The target is a NUDIX domain-containing protein from Rhizobium.

Target sequence: MTPISVKAIGLVWHQGRLLAAEVPDGQGRVAGVRPLGGSIEFGELSEVALKREFMEELGVEIEIVGGPQVFENLYTFGGVPGHEVIFVFEVKFPLEQSMTGDHIVFHESDGTRNVARWYHPDELDRDGYPELYPKGLKSALAKLKLADPN

Starting minibinder sequence: SKAKRKPKKILKMIEELLDAMEKSGKFDKKDLRELRKMLKEAEKHLKDSDDTEETMKMIYKLLKEIGRVYFKYKASKDALEELQEVRRAAN

Co-folded model of the target and the binder:
């Protein structure tokens, strides 16, 4: 029996674009894109897990400014069904970080290189553009308020 | 060879970073010992093998673990700048 996994991901916005990285489908293709984050570990609250993941992957101390909103994700990876519960937070990078370039390089736990890019919502969940994961996230973006300190 | 230049430079930067972390007194000896073990393993692989891409993967894993240790001990923004410099050089 495949266990239900619990994840935290962070929505980072820059000039109307959302930070996301490609995710594989387990069959040699790209399934779509998803905001950065990772698994919540035993004994770890979701906000702590999210801050830890951004520190581990990017070396960035994020500020959580909204959420959580919870999503359920049922998927298939390499023919095996998966089930995730995902805590979605709105986050900000420190002002002085150069993380707002055209892409951000990071590495998976196995050392595999990945690239996070900035996507306009019009470049998501449309013909010729990547799917945004978890499903339902794009529709929820209009309801998720970004902090606007002026 | 020329392919070993970049990983050798990065490993030296990591060694210097671990030295600074130790001198700060802010990190437990067990965590530092594990990080130095990972550094020595990457250094040994670089010396013993021409597979420098695998050495770079070991380096990226080590940098992630250093980030985890920084988080555990709530490293200051000044300390994080040193880690970020190593990450930029490695990427």
């Amino acid at each position: 029996m495949t266990p239900i996994s619990v994840k935290a991901i962070g929505l980072v916005w820059h000039q109307g674009r959302l930070l996301a990285a490609e995710v594989p489908d387990g069959q040699g293709r790209v399934a779509g894109v998803r905001p950065l984050g990772g698994s919540i570990e035993f004994g770890e609250l979701s906000e702590v897990a999210l801050k830890r993941e951004f520190m581990e992957e990017l070396g960035v101390e994020i500020e959580i400014v909204g959420g959580p909103q919870v999503f359920e994700n049922l998927y298939t990876f390499g023919g095996v069904p998966g089930h995730e519960v995902i805590f979605v937070f709105e986050v900000k990078f420190p002002l002085e970080q150069s993380m707002t370039g055209d892409h951000i390089v990071f590495h998976e736990s196995d050392g595999t290189r990945n690239v996070a890019r900035w996507y306009h919502p019009d470049e998501l969940d449309r013909d010729g553009y990547p799917e945004l994961y978890p499903k339902g996230l794009k529709s929820a973006l209009a309801k998720l308020k970004l902090a606007d300190p002026n | 060879s020329k392919a070993k230049r970049k990983p050798k430079k990065i490993l030296k930067m990591i060694e210097e970073l671990l030295d600074a972390m130790e001198k700060s007194g802010k990190f437990d000896k067990k965590d530092l010992r594990e990080l130095r073990k990972m550094l020595k393993e990457a250094e040994k692989h670089l010396k013993d093998s021409d597979d420098t891409e695998e050495t770079m993967k070991m380096i990226y894993k080590l940098l992630k673990e250093i980030g985890r240790v920084y988080f555990k001990y709530k490293a200051s923004k000044d300390a994080l700048e040193e880690l970020q410099e190593v990450r930029r050089a490695a990427n």

All structures and outcomes here are computed predictions, untested by experiment.

The first variant changes the binder's phenylalanine 71 to glutamine, glutamine 84 to serine and arginine 87 to tyrosine, a predicted loss for binding. In the parent sequence, Phe71 rests against target Val48, Lys51, Arg52 and Met55, Gln84 touches target Gly59, and Arg87 hydrogen-bonds to the target backbone at Met55, Glu56 and Glu57. The variant cannot be placed reliably, so its contacts are unknown, and the starting design remains the parent.

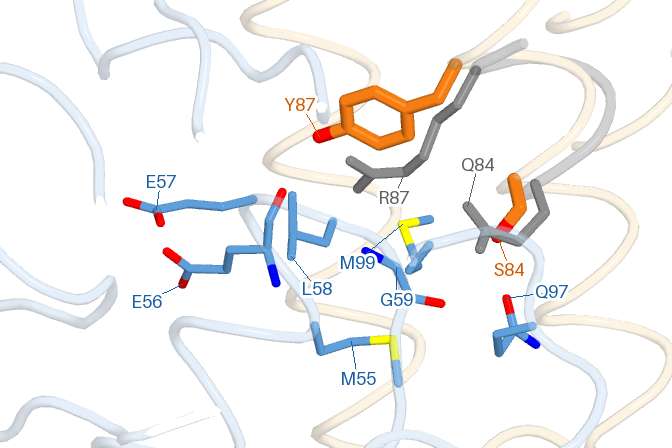
Arginine 87 to tyrosine and glutamine 84 to serine, overlaid on the parent's pose near target Met55 through Gly59, with old side chains gray, new ones orange and target residues blue. Each close-up shows one of several predicted models, with close polar atoms joined by dashes; the text follows the consensus of the predictions, so the two can differ.

Mutating lysine 77 to glutamine, arginine 87 to glutamate and asparagine 91 to isoleucine may render the binder less potent than the parent sequence, the model predicts. Lys77 only grazes the target, while Asn91 lies against target Val105. No dependable binding arrangement emerges for the variant, which is dropped. Glutamate cannot donate the hydrogen bonds that Arg87 makes, a plausible cause, though the other mutations may contribute.

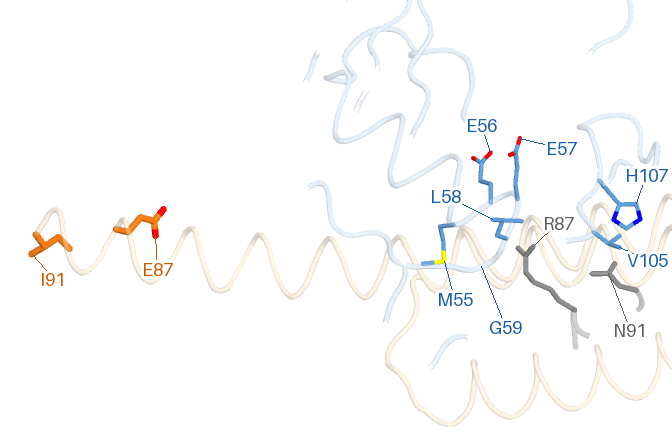
Arginine 87 to glutamate and asparagine 91 to isoleucine, overlaid near target Met55 through Gly59, Val105 and His107.

Changing glutamate 16 to lysine, leucine 32 to methionine and arginine 87 to lysine appears to impair predicted binding. The variant's placement is uncertain, and it is discarded. Of these binder positions, only 87 steadily contacts the target in the parent. This hints that positive charge alone is insufficient there: lysine lacks the broad guanidinium group with which arginine can bridge several backbone carbonyls.

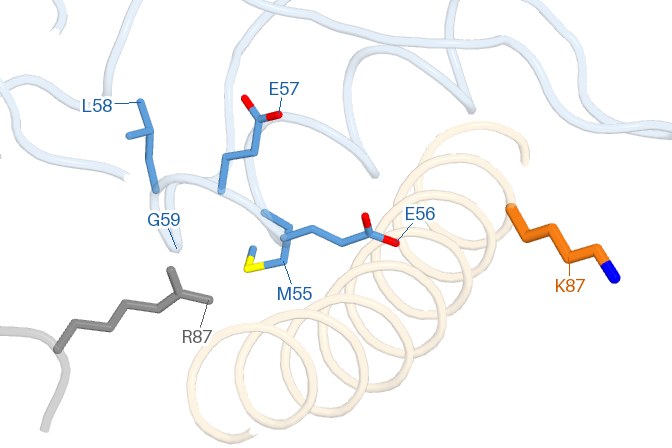
Arginine 87 to lysine, overlaid near target Met55 through Gly59.

From what the model says, tyrosine 60 to leucine likely diminishes binding. Binder Tyr60 sits against target His107, whereas the leucine variant finds no convincing position on the target. Because this mutation comes alone, it shows that position 60 matters to the prediction, perhaps because a flat aromatic ring fits histidine better than a branched aliphatic group does. Tyr60 stays.

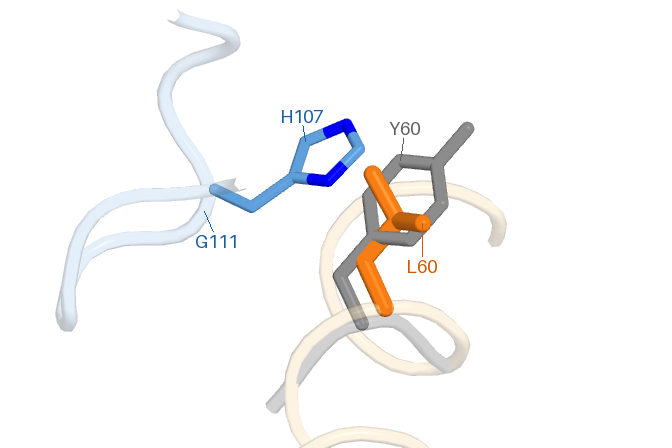
Tyrosine 60 to leucine, overlaid near target His107 and Gly111.

What lysine 64 to arginine does, basically, is give predicted binding a large boost. Binder Lys64 touches target Glu56 and hydrogen-bonds to target Ser109. Arg64 forms salt bridges with target Glu53, Glu56 and Glu57, hydrogen-bonds to the target backbone at His107, and nestles against target Glu56, Glu108 and Ser109. Its guanidinium group offers donors in several directions, which probably suits this acidic cluster. Elsewhere, binder Lys61 picks up target Asp110, and binder Arg87 loses its hydrogen bond to target Met55. This variant becomes the parent sequence.

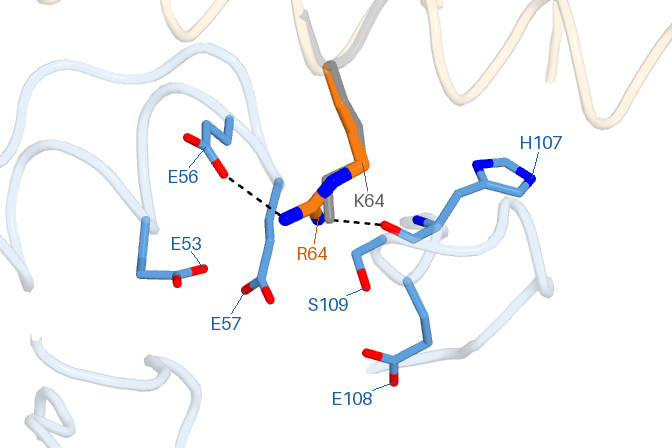
Lysine 64 to arginine, with target Glu53, Glu56, Glu57 and His107 through Ser109.

Within the binder, changing glutamate 81 to lysine, leucine 83 to phenylalanine and arginine 88 to lysine increases predicted affinity for the target. Leu83 has no lasting target contact, but the larger Phe83 reaches target Gly59, where the absence of a side chain can let a ring approach the backbone. Positions 81 and 88 make no steady contact before or after. Binder Tyr70 also settles against target Met55, while binder Lys57 leaves target Gly111. The added packing may explain the gain, but no mutation is tested alone. All three are carried forward.

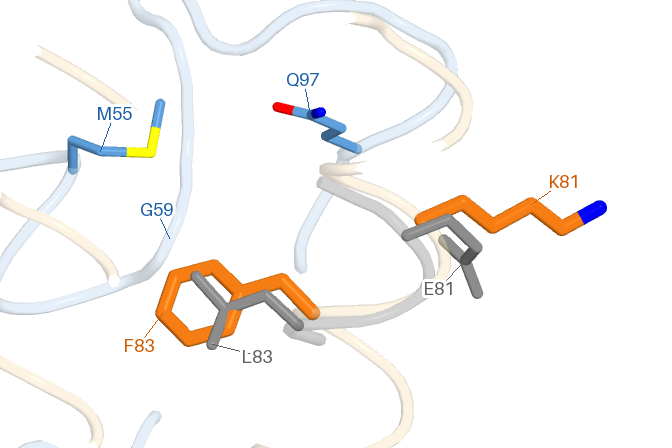
Leucine 83 to phenylalanine and glutamate 81 to lysine, with target Met55, Gly59 and Gln97.

Lysine 77 to arginine with arginine 87 to valine is a large predicted loss for binding. In the current parent, Lys77 has no stable partner on the target, while Arg87 hydrogen-bonds to the backbone of target Glu57 and Leu58. Valine's short, nonpolar side chain cannot make those bonds, which may be why the variant has no reliable bound arrangement. Neither mutation is kept.

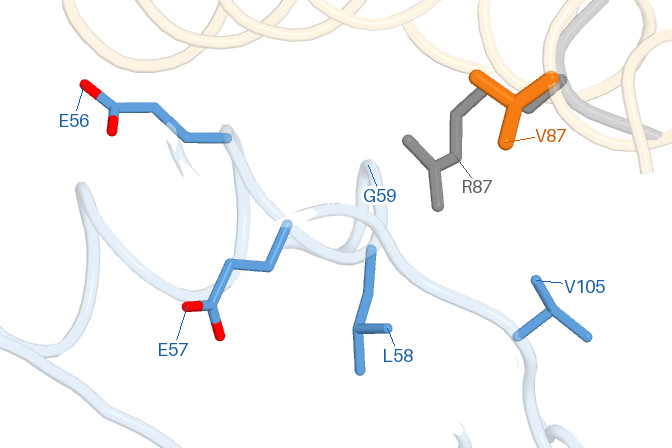
Arginine 87 to valine, overlaid near target Glu56 through Gly59 and Val105.

Mutating lysine 26 to glutamate and leucine 80 to isoleucine may render the binder more potent than the parent sequence, according to the prediction. The contacts do not explain why. Binder position 26, in a loop, makes no steady target contact with either residue, and Ile80 leans on target Met55 just as Leu80 does. Both mutations enter the parent sequence.

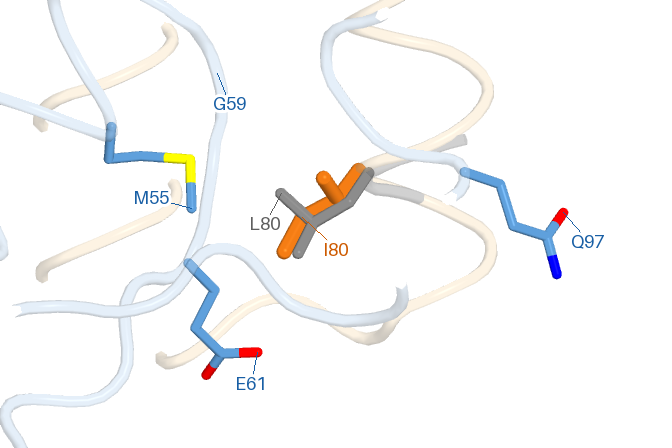
Leucine 80 to isoleucine, with target Met55, Gly59, Glu61 and Gln97.

Changing proline 7 to alanine, lysine 12 to alanine and arginine 64 to lysine appears to impair modelled binding. Positions 7 and 12, in the binder's first helix, have no lasting target contact in either form. Lys64 still touches target Glu56 and pairs with target Glu57, but lacks arginine's other salt bridges and its bond to the target's His107 backbone. That thinner network is the likeliest cause, and the parent sequence stands.

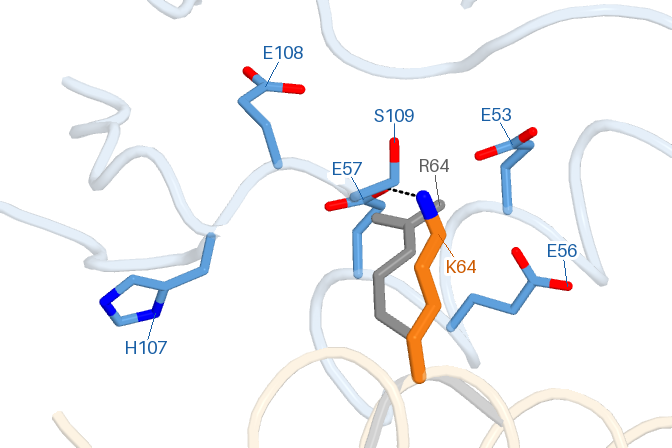
Arginine 64 to lysine, with target Glu53, Glu56, Glu57 and His107 through Ser109.

From what the model says, combining arginine 64 to tyrosine, phenylalanine 71 to glutamine and glutamine 84 to tyrosine likely diminishes binding greatly. The variant cannot be positioned with confidence and is set aside. It removes the charge at 64, puts a polar amide where Phe71 covers target Val48 and Met55, and replaces Gln84, which in the parent hydrogen-bonds to the target's Gly59 backbone. Any of these could contribute.

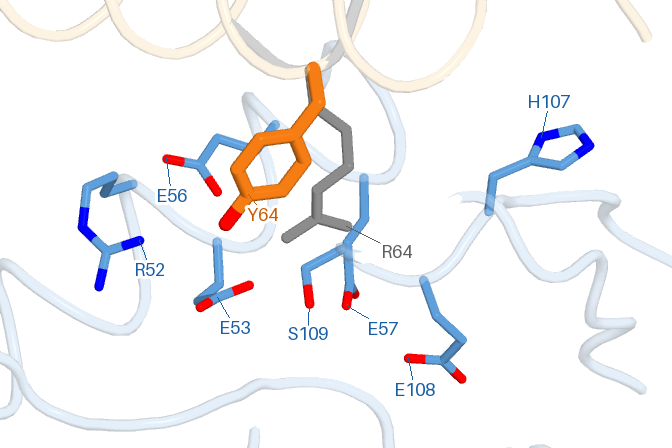
Arginine 64 to tyrosine, overlaid near target Glu53, Glu56, Glu57 and His107.

What arginine 64 to serine, phenylalanine 71 to tyrosine and asparagine 91 to aspartate do together is reduce predicted binding. Ser64 only brushes target Glu56 and Ser109, and arginine's salt bridges disappear. Asp91 still touches target Val105 but loses Asn91's hydrogen bonds to that residue's backbone and to target His107. Tyr71 keeps all of phenylalanine's packing partners, and binder Tyr60 gains contact with target Gly111. The lost polar contacts therefore seem a likelier cause than the changed ring. None of the mutations is kept.

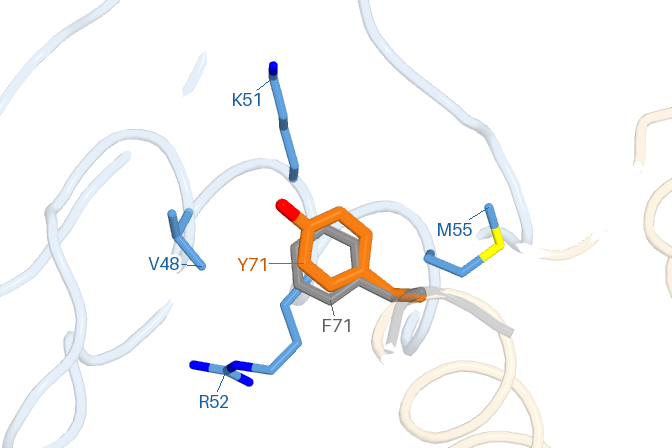
Phenylalanine 71 to tyrosine, with target Val48, Lys51, Arg52 and Met55.

Within the binder, changing tyrosine 60 to glutamine and tyrosine 70 to glutamate sharply decreases predicted affinity. In the parent, these rings meet target His107 and Met55, respectively; without them, no trustworthy complex emerges. Lost aromatic packing is a reasonable explanation that also fits the earlier leucine at 60, and Glu70 adds negative charge facing an already acidic site. Both tyrosines stay.

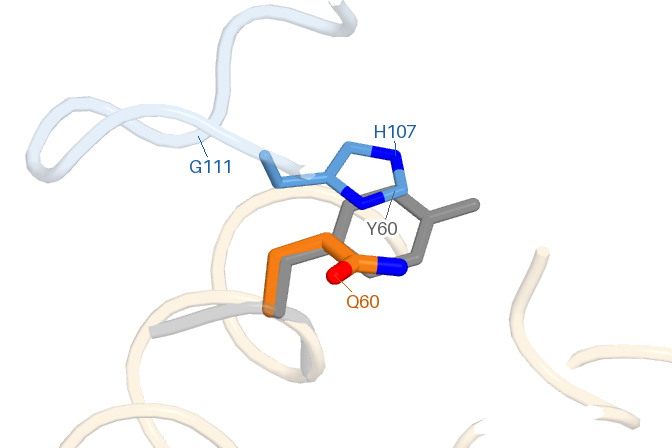
Tyrosine 60 to glutamine, overlaid near target His107 and Gly111.

The combination of lysine 61 to arginine, arginine 68 to leucine and tyrosine 70 to phenylalanine is a computed loss for binding. Leu68 remains against target Arg52 and Glu56 but cannot form Arg68's salt bridges with target Glu41 and Glu56. Arg61 only skims target Asp110, where Lys61 rests, while Phe70 preserves the contact with target Met55. Binder Arg64 also loses its bridge to target Glu53 and its packing against Glu56. These losses seem to outweigh any relief from removing a positive charge beside target Arg52, and the variant is dropped.

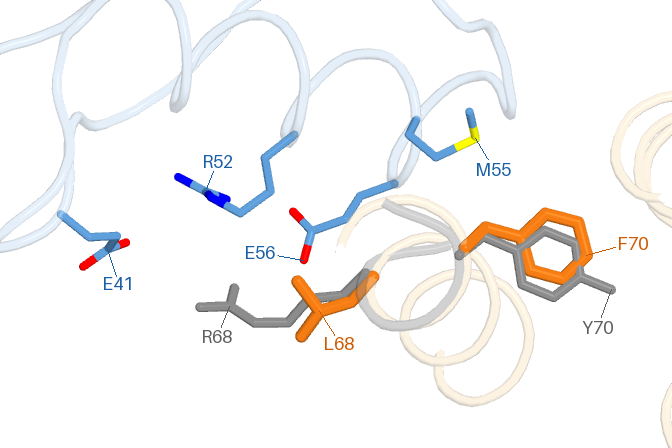
Arginine 68 to leucine and tyrosine 70 to phenylalanine, with target Glu41, Arg52, Met55 and Glu56.

Arginine 64 to glutamine may render the binder far less potent than the parent sequence, the model predicts. Gln64 hydrogen-bonds to the backbone of target His107 and Glu108, but its neutral amide makes no salt bridges. Binder Arg68 also stops packing against target Arg52. This lone mutation suggests that backbone hydrogen bonds cannot substitute for charge pairing with the target's glutamates, and Arg64 is retained.

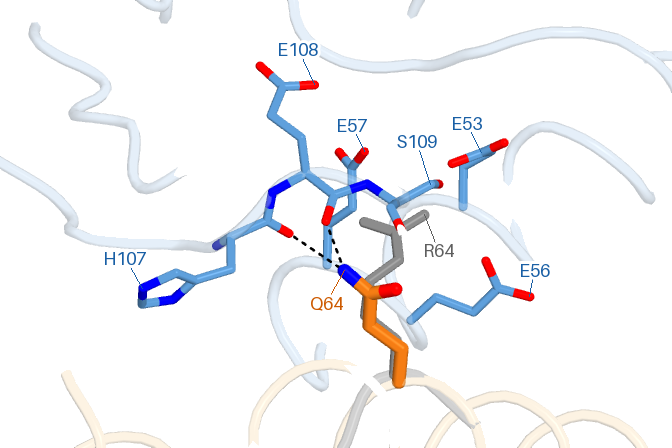
Arginine 64 to glutamine, with target Glu53, Glu56, Glu57 and His107 through Ser109.

Changing tyrosine 60 to valine, arginine 68 to lysine and phenylalanine 71 to leucine appears to impair predicted binding severely. The model cannot settle on a placement, so the new contacts are unknown. Although 68 stays positive and 71 hydrophobic, the smaller side chains may fail to reproduce the parent's salt bridges to target Glu41 and Glu56 or its ring contacts with target His107 and Met55. The parent sequence is unchanged.

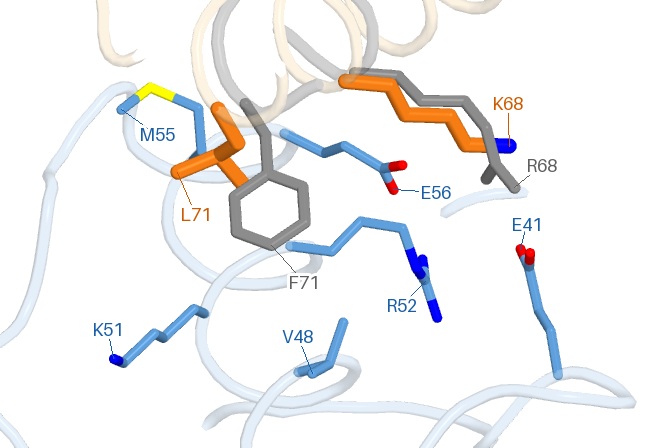
Arginine 68 to lysine and phenylalanine 71 to leucine, overlaid near target Glu41, Val48, Arg52, Met55 and Glu56.

The best design overall carries lysine 26 to glutamate, lysine 64 to arginine, leucine 80 to isoleucine, glutamate 81 to lysine, leucine 83 to phenylalanine and arginine 88 to lysine. It has a confidently modelled interface and is predicted to bind far better than the starting design.

Final sequence: SKAKRKPKKILKMIEELLDAMEKSGEFDKKDLRELRKMLKEAEKHLKDSDDTEETMKMIYKLLREIGRVYFKYKASKDAIKEFQEVRKAAN

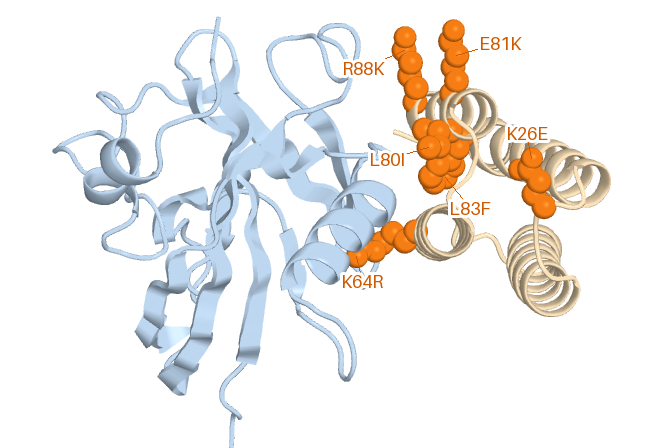
The final complex, with the target pale blue, the binder pale orange and side chains that differ from the start as orange spheres.

Against this target, the predictions most clearly favor arginine at binder position 64, where it links target Glu53, Glu56 and Glu57 to the His107 backbone. Single mutations support it over lysine and glutamine, and support Tyr60, against target His107, over leucine. The predictions also favor Arg68 for salt bridges to target Glu41 and Glu56, and Arg87, Gln84 and Asn91 for hydrogen bonds to the target backbone, though these are only ever changed alongside other positions.

With the same caveat, the favored packing surface has aromatic rings at binder positions 70 and 71 and an aliphatic side chain at 80 around target Met55, plus Phe83 over target Gly59. The predictions argue against shortening or neutralizing the interface arginines, treating lysine as their equivalent, or trading the interface rings for smaller aliphatic or polar side chains.